Designing a nanobody against a Burkholderia DUF3331 protein

The target is a DUF3331 domain-containing protein from Burkholderia stagnalis, and the sequence used here may be just one domain of it.

Target sequence: MLNFTESPIGDARRSTRKRADRVISPLRPQLFVTILEAGDDALLIRWVESGRCHYGEQRWRLRAAARPGRCAISGQPIAPGEPVFRPVLRPAPVNGDEMIRPASVPRAGVTRDPCGTG

Starting nanobody (124 residues): QVQLQESGGGLEQAGDSLRLSCAASGLTSDDGYDGWFRQAPGKEREFVAYILTGFRFTYYTNSVKGRFTISRDNAKNTVYLQMNSLKPEDTAVYYCARSKNYPPPLNADGGDYWGQGTQVTVSS

In silico complex, binder last:
């Protein structure tokens, strides 16, 4: 049941499974972030931050960063004007100023299991 | 060897349209961006627009929003800048740039690879 394959690049026979593992954010030890779905301009995010907020499914979209900050997944610095994912819910959620860099998002087609083993 | 080649520059009248192309060879990446910059005589090179590789997102400097559109044809490894409603202040040498890294270079120093430039001149 598990379906892991660590094939080299360029081969479509790899197991296809969306990454659902949560990340302990380097920004704060009580913050856990999961990318539930990733598209070419949107994410579906689970955000669990003890003592602050919890969003089981939250839509984030690409925007130019309005201010400096750090990526909630990688901790890498973010400059204004740089592309980032941000929450788009209205009214603004508690985590509305948080950002995720595109480089922290797993790409579609990273893995695929054409054999369907399992 | 990475090479970028701009084309499509020329002399236009205010209000006209022009499309620039930037063909690239020797560069493949799922991360990064393509950008356009411009340099008017006696001025520093300035950012115009970028488009991300791998994500559907574009960004423009304020003076060109609504008039210019950046796009990319992945099969041709070519990026375009469609310039509508041209103004005399758009007169400049236009450079394309490409980077394998995020964030995009919003200043003249940030691109990993640069073209030679194509002149756009807009008369009143």

The site on the target combines strand residues (Leu62 to Ala64, Gly81 to Pro83, Phe85), an acidic loop at Asp40 and Asp41, and a stretch from helical Pro102 to loop residue Arg107. Both chains are numbered sequentially, with no antibody numbering scheme, and all mutations are in the binder. Every structure and binding outcome here is computed, not measured.

Trial 1. The Tyr50Phe/Phe57Asp variant is predicted to bind far less tightly than the starting design, our current lead. The binder's Tyr50 hydrogen-bonds to the backbone of target Gly81, while its Phe57 rests on target Leu62, Arg63 and Pro83. The variant has no reliable pose. Losing the hydroxyl could matter, as could putting a charge on a largely nonpolar patch.

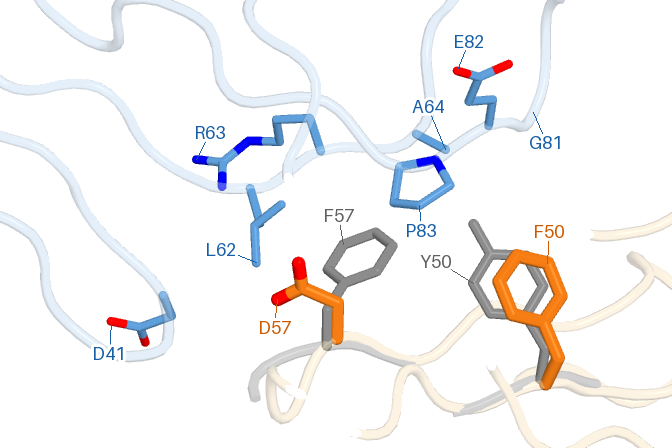
Tyr50Phe/Phe57Asp laid onto the earlier pose near target Leu62, Gly81 and Pro83, with old side chains gray, new ones orange and target residues blue. These views use one predicted model apiece and draw its polar contacts as dashes; some don't hold up in repeat predictions, and the text doesn't count them.

Trial 2. What Tyr59Trp/Pro103Asp does, in the prediction, is sharply reduce binding. In the lead, Tyr59 sits against target Ala64 and Pro103 grazes target Glu82 and Arg101. The variant cannot be placed with confidence. Tryptophan may be too bulky, or aspartate may loosen CDR3 and repel Glu82.

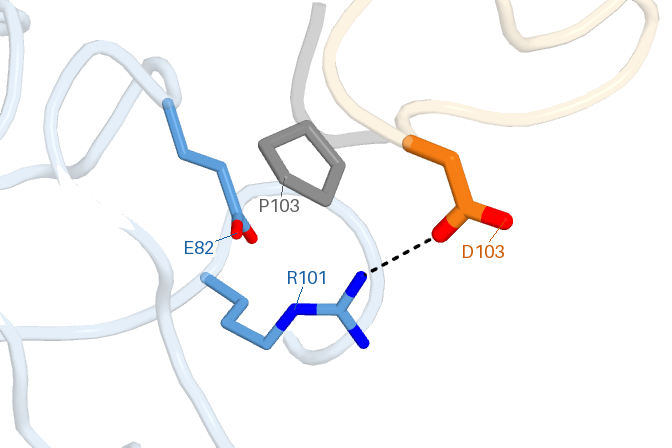
Pro103Asp beside target Glu82 and Arg101.

Trial 3. Summed up briefly, the forecast for Leu52Phe/Phe55Asp/Phe57Leu is much worse. The binder's Leu52 leans on target Pro83, and its Phe55 nestles among target Asp40, Leu62, Phe85, Pro102 and Arg107. No convincing pose survives. Aspartate seems a poor match for that mostly greasy pocket, though the other mutations may contribute.

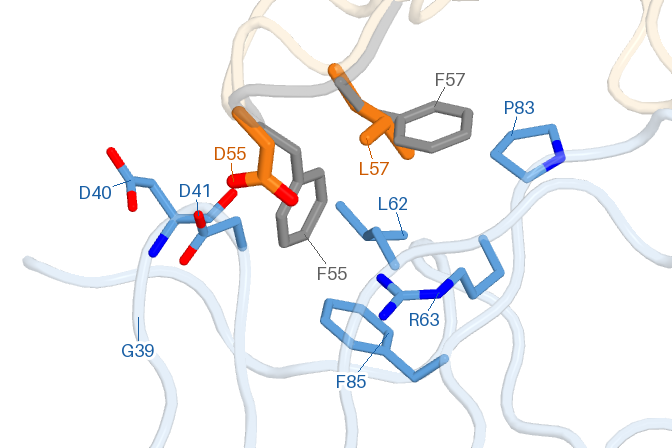
Phe55Asp and Phe57Leu laid onto the earlier pose near target Asp40, Leu62, Pro83 and Phe85.

Trial 4. With Leu52Val/Thr53Val/Phe55Arg installed, the nanobody is expected to be a far inferior binder. Thr53 only brushes target Arg107, so the larger losses are probably Leu52's reach toward target Pro83 and Phe55's aromatic packing. With the pose uncertain, that remains an inference.

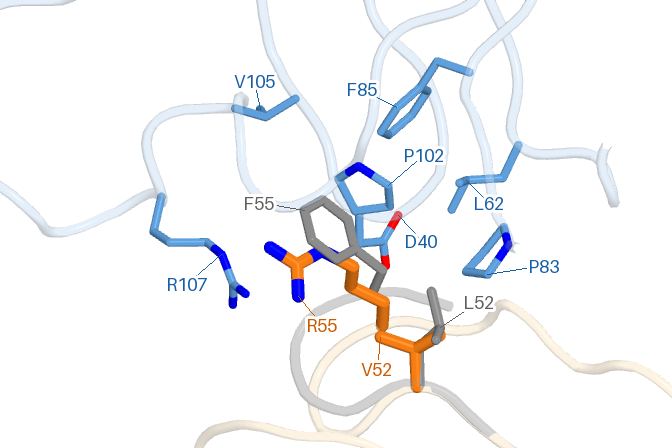
Phe55Arg and Leu52Val laid onto the earlier pose near target Leu62, Pro83, Phe85 and Arg107.

Trial 5. Thr53Tyr/Leu106Thr is modelled as binding far less tightly than the current lead. The binder's Leu106 lies against target Gly81, and threonine offers less nonpolar surface, while tyrosine adds bulk at 53. No dependable pose emerges, and these modest starting contacts don't explain so large a drop.

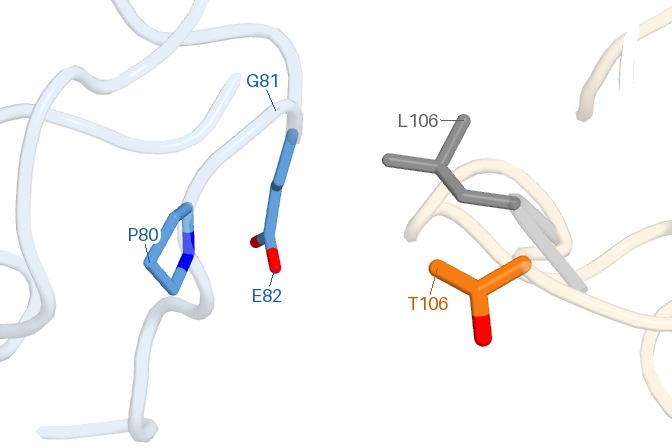
Leu106Thr laid onto the earlier pose beside target Pro80, Gly81 and Glu82.

Trial 6. The predicted effect of Asp30Trp/Phe55Thr/Phe57Asp is a steep loss of binding. The binder's Asp30 makes a backbone hydrogen bond to target Arg107, and its two phenylalanines flank target Leu62. The variant finds no settled pose, plausibly because small polar side chains cannot cover that hydrophobic surface.

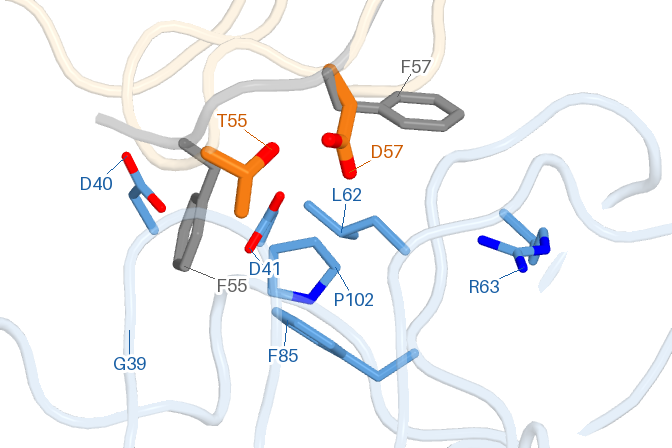
Phe55Thr and Phe57Asp laid onto the earlier pose near target Asp40, Leu62, Arg63 and Phe85.

Trial 7. In a word, the prediction for Thr53Gln/Phe57Tyr/Leu106Ser is worse. Gln53, like threonine, hardly meets the target. Tyr57 keeps target Leu62 and Pro83 but drops Arg63, and Ser106 lets go of target Gly81. The binder's Tyr102 picks up target Glu82, but its Tyr50 loses the hydrogen bond and its Tyr59 leaves target Ala64. Keeping a ring at 57 may help preserve the pose.

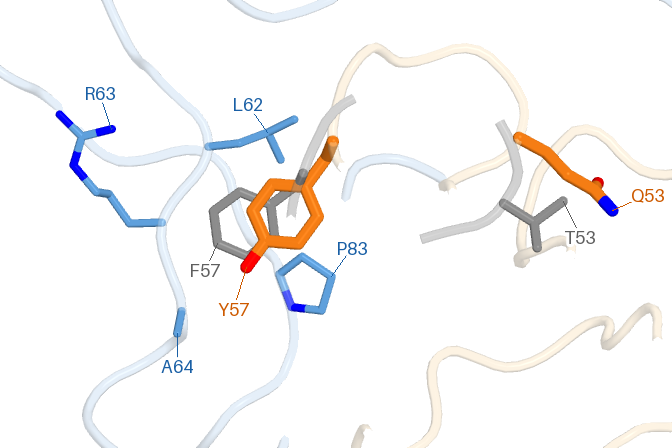
Phe57Tyr and Thr53Gln, with target Leu62, Arg63, Ala64 and Pro83.

Trial 8. Carrying Leu52Phe/Arg56Tyr, the nanobody is expected to bind far more weakly. The binder's Arg56 forms salt bridges with target Asp40 and Asp41, plus a backbone-to-backbone hydrogen bond with Asp40. Tyrosine cannot supply that charge, and Phe52 may crowd target Pro83. The variant's position on the target is unresolved.

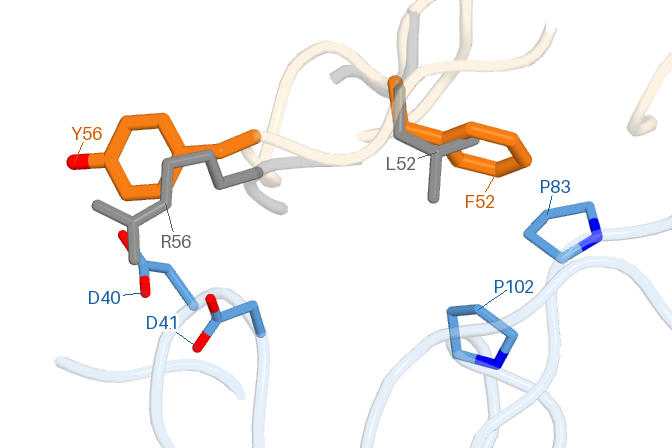
Leu52Phe/Arg56Tyr laid onto the earlier pose near target Asp40, Asp41 and Pro83.

Trial 9. The Pro104Ser/Leu106Val variant is predicted to bind more tightly than the current lead. Pro104 has no stable contact, whereas Ser104 meets target Glu82. Val106 retains the packing on target Gly81, and the binder's Pro105 now reaches target Glu82 and Pro83. Removing a proline may let CDR3 settle closer, although neither mutation is tested alone. Both carry forward in the new lead.

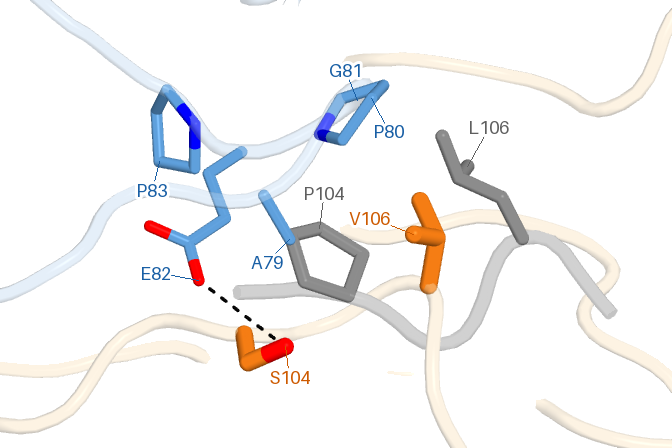
Pro104Ser/Leu106Val beside target Gly81, Glu82 and Pro83.

Trial 10. What Asp30Trp/Tyr102Arg does, by the calculation, is greatly reduce binding. Trp30 loses the backbone hydrogen bond to target Arg107 and gives up a complementary negative charge. Tyr102 only skims target Gln76 and Arg101. Its replacement, Arg102, touches target Glu82, but without a salt bridge, and apparently offers too little in return.

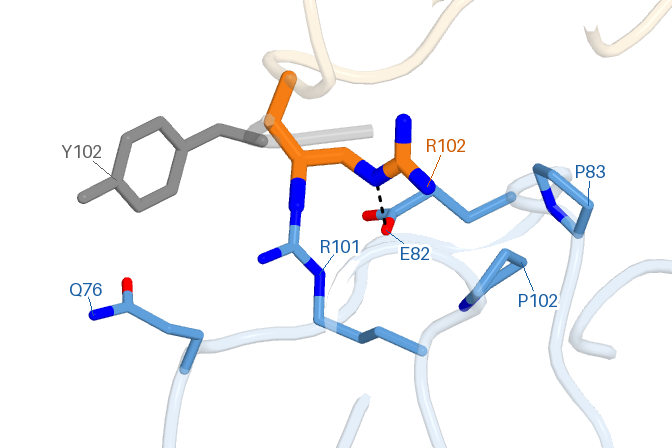
Tyr102Arg among target Gln76, Glu82, Pro83 and Arg101.

Trial 11. The one-word prediction for Thr53Arg/Gly54Arg/Asn101Ile is better. Gly54's backbone hydrogen bond to target Arg107 gives way to bonds from Arg54 to the backbone of target Val105 and Pro106. Arg54 also lies against target Val105 and Arg107, despite the latter's like charge. Arg53 and Ile101 make no lasting contact. The pose shifts, costing the binder its Tyr50 hydrogen bond and Pro105 packing. Arg54 is the likeliest contributor, but it is not isolated, and all three mutations join the lead.

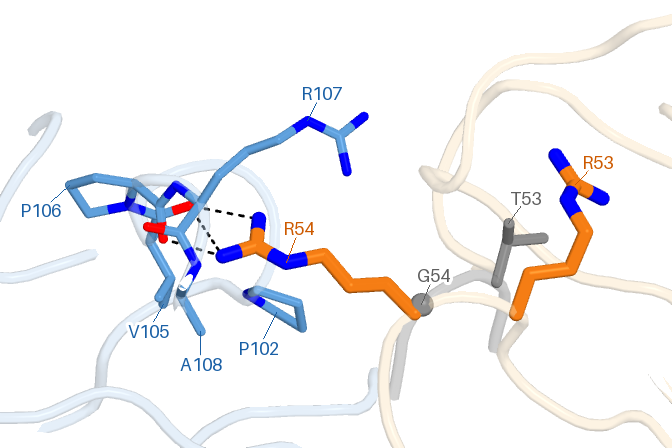
Gly54Arg and Thr53Arg near target Val105, Pro106 and Arg107.

Trial 12. With Phe55Val/Arg56Asn/Phe57Glu in place, the model expects a much poorer binder. This removes both rings around target Leu62 and the positive charge facing target Asp40 and Asp41. No trustworthy pose remains, and any of these losses could be responsible.

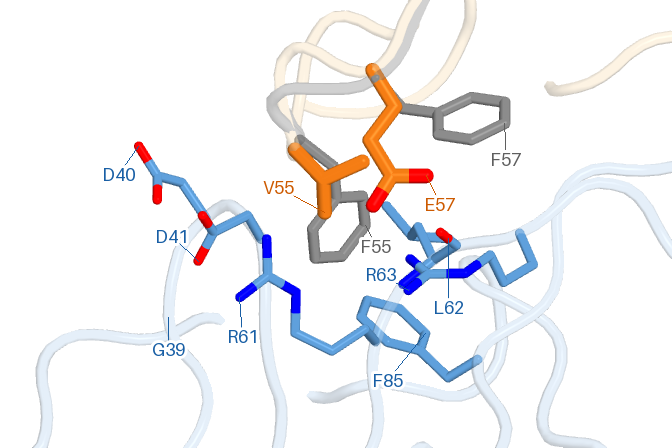
Phe55Val and Phe57Glu laid onto the earlier pose near target Asp40, Leu62, Arg63 and Phe85.

Trial 13. Phe55Met/Arg56His is predicted to bind far less tightly than the current lead. Met55 touches target Asp40, Asp41 and Leu62 but misses Phe85, Pro102 and Val105, which phenylalanine reaches. His56, shorter than arginine and mostly neutral, holds no contact. As the pose moves, the binder's Arg54 loses its backbone partners. New contacts from its Tyr50 and Tyr59 to target Gly81 seem not to compensate.

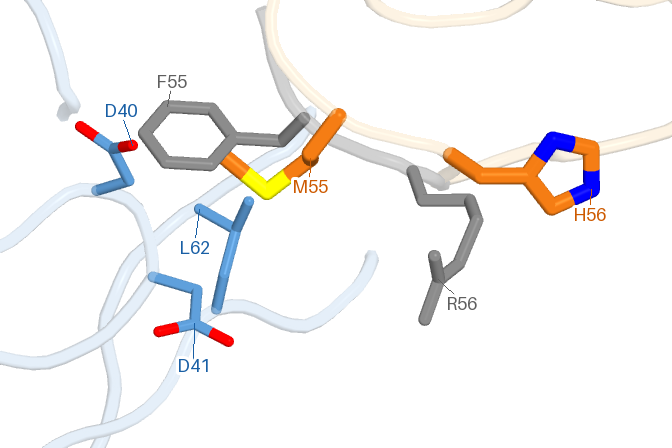
Phe55Met/Arg56His near target Asp40, Asp41 and Leu62, with the old binder laid onto the new pose.

Trial 14. What Tyr102Ala/Asn107Arg does, basically, is leave predicted binding about as it was. The lead's Tyr102 now rests on target Pro102 and Ala103, which alanine gives up, and neither residue at binder position 107 engages the target. The binder's Pro103 also loses target Pro83. Gains from binder Tyr50, Leu52 and Pro105, at target Gly81, Leu62 and Glu82 respectively, may offset this. The lead is unchanged.

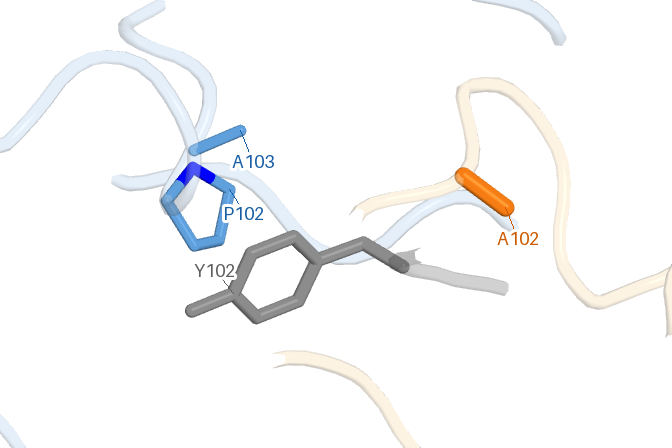
Tyr102Ala beside target Pro102 and Ala103.

Trial 15. Put in a word, Asn107Arg/Asp112Ser is computed to be better. The binder's Arg107 forms a salt bridge with target Glu82, while position 112 stays out of contact. Its Tyr50 regains the hydrogen bond to target Gly81, Tyr59 packs there too, and Tyr102 reaches target Pro83. The same arginine makes no bridge in trial 14, so its benefit may depend on keeping Tyr102 or removing Asp112. Both mutations are kept.

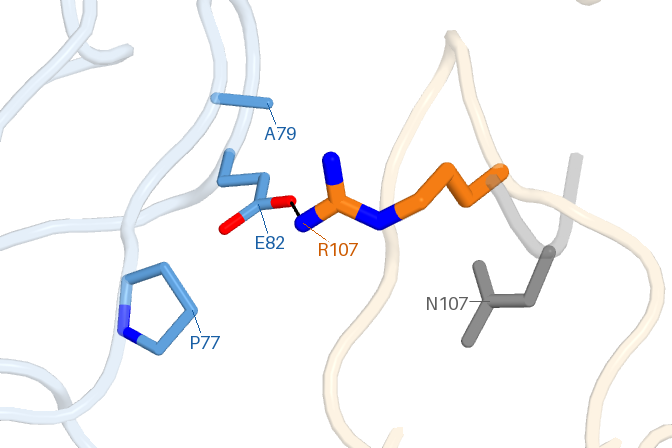
Asn107Arg near target Pro77, Ala79 and Glu82.

The best design overall is the trial 15 variant, carrying Thr53Arg/Gly54Arg/Asn101Ile/Pro104Ser/Leu106Val/Asn107Arg/Asp112Ser. It is predicted to bind far better than the start, with a confidently modelled interface.

Final sequence: QVQLQESGGGLEQAGDSLRLSCAASGLTSDDGYDGWFRQAPGKEREFVAYILRRFRFTYYTNSVKGRFTISRDNAKNTVYLQMNSLKPEDTAVYYCARSKIYPSPVRADGGSYWGQGTQVTVSS

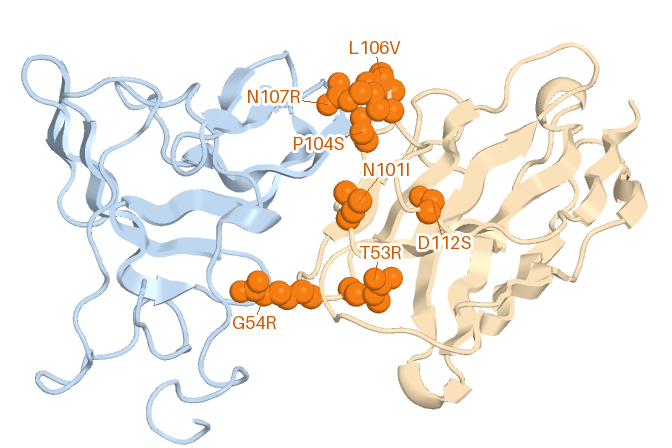
The final complex, with the target pale blue, the binder pale orange and side chains that differ from the start as orange spheres.

So what does this target want? The predictions favor a CDR2 core with phenylalanines at 55 and 57 around target Leu62, and arginine at 56 facing target Asp40 and Asp41. Binder Tyr50, Leu52 and Tyr59 support it along target Gly81, Pro83 and Ala64, and binder Arg54 bonds to the backbone of target Val105 and Pro106.

At the edges, they favor acidic binder residues at 30 and 31 to pair with target Arg107. In CDR3, they favor Ser104 as a hydrogen-bond partner and Arg107 as a salt-bridge partner for target Glu82, with a nonpolar residue at 106. They argue against small or charged replacements for the phenylalanines, losing the charge at 56, and tryptophan at 30. Since every trial combines mutations, these preferences are firmer for groups of residues than for any one position.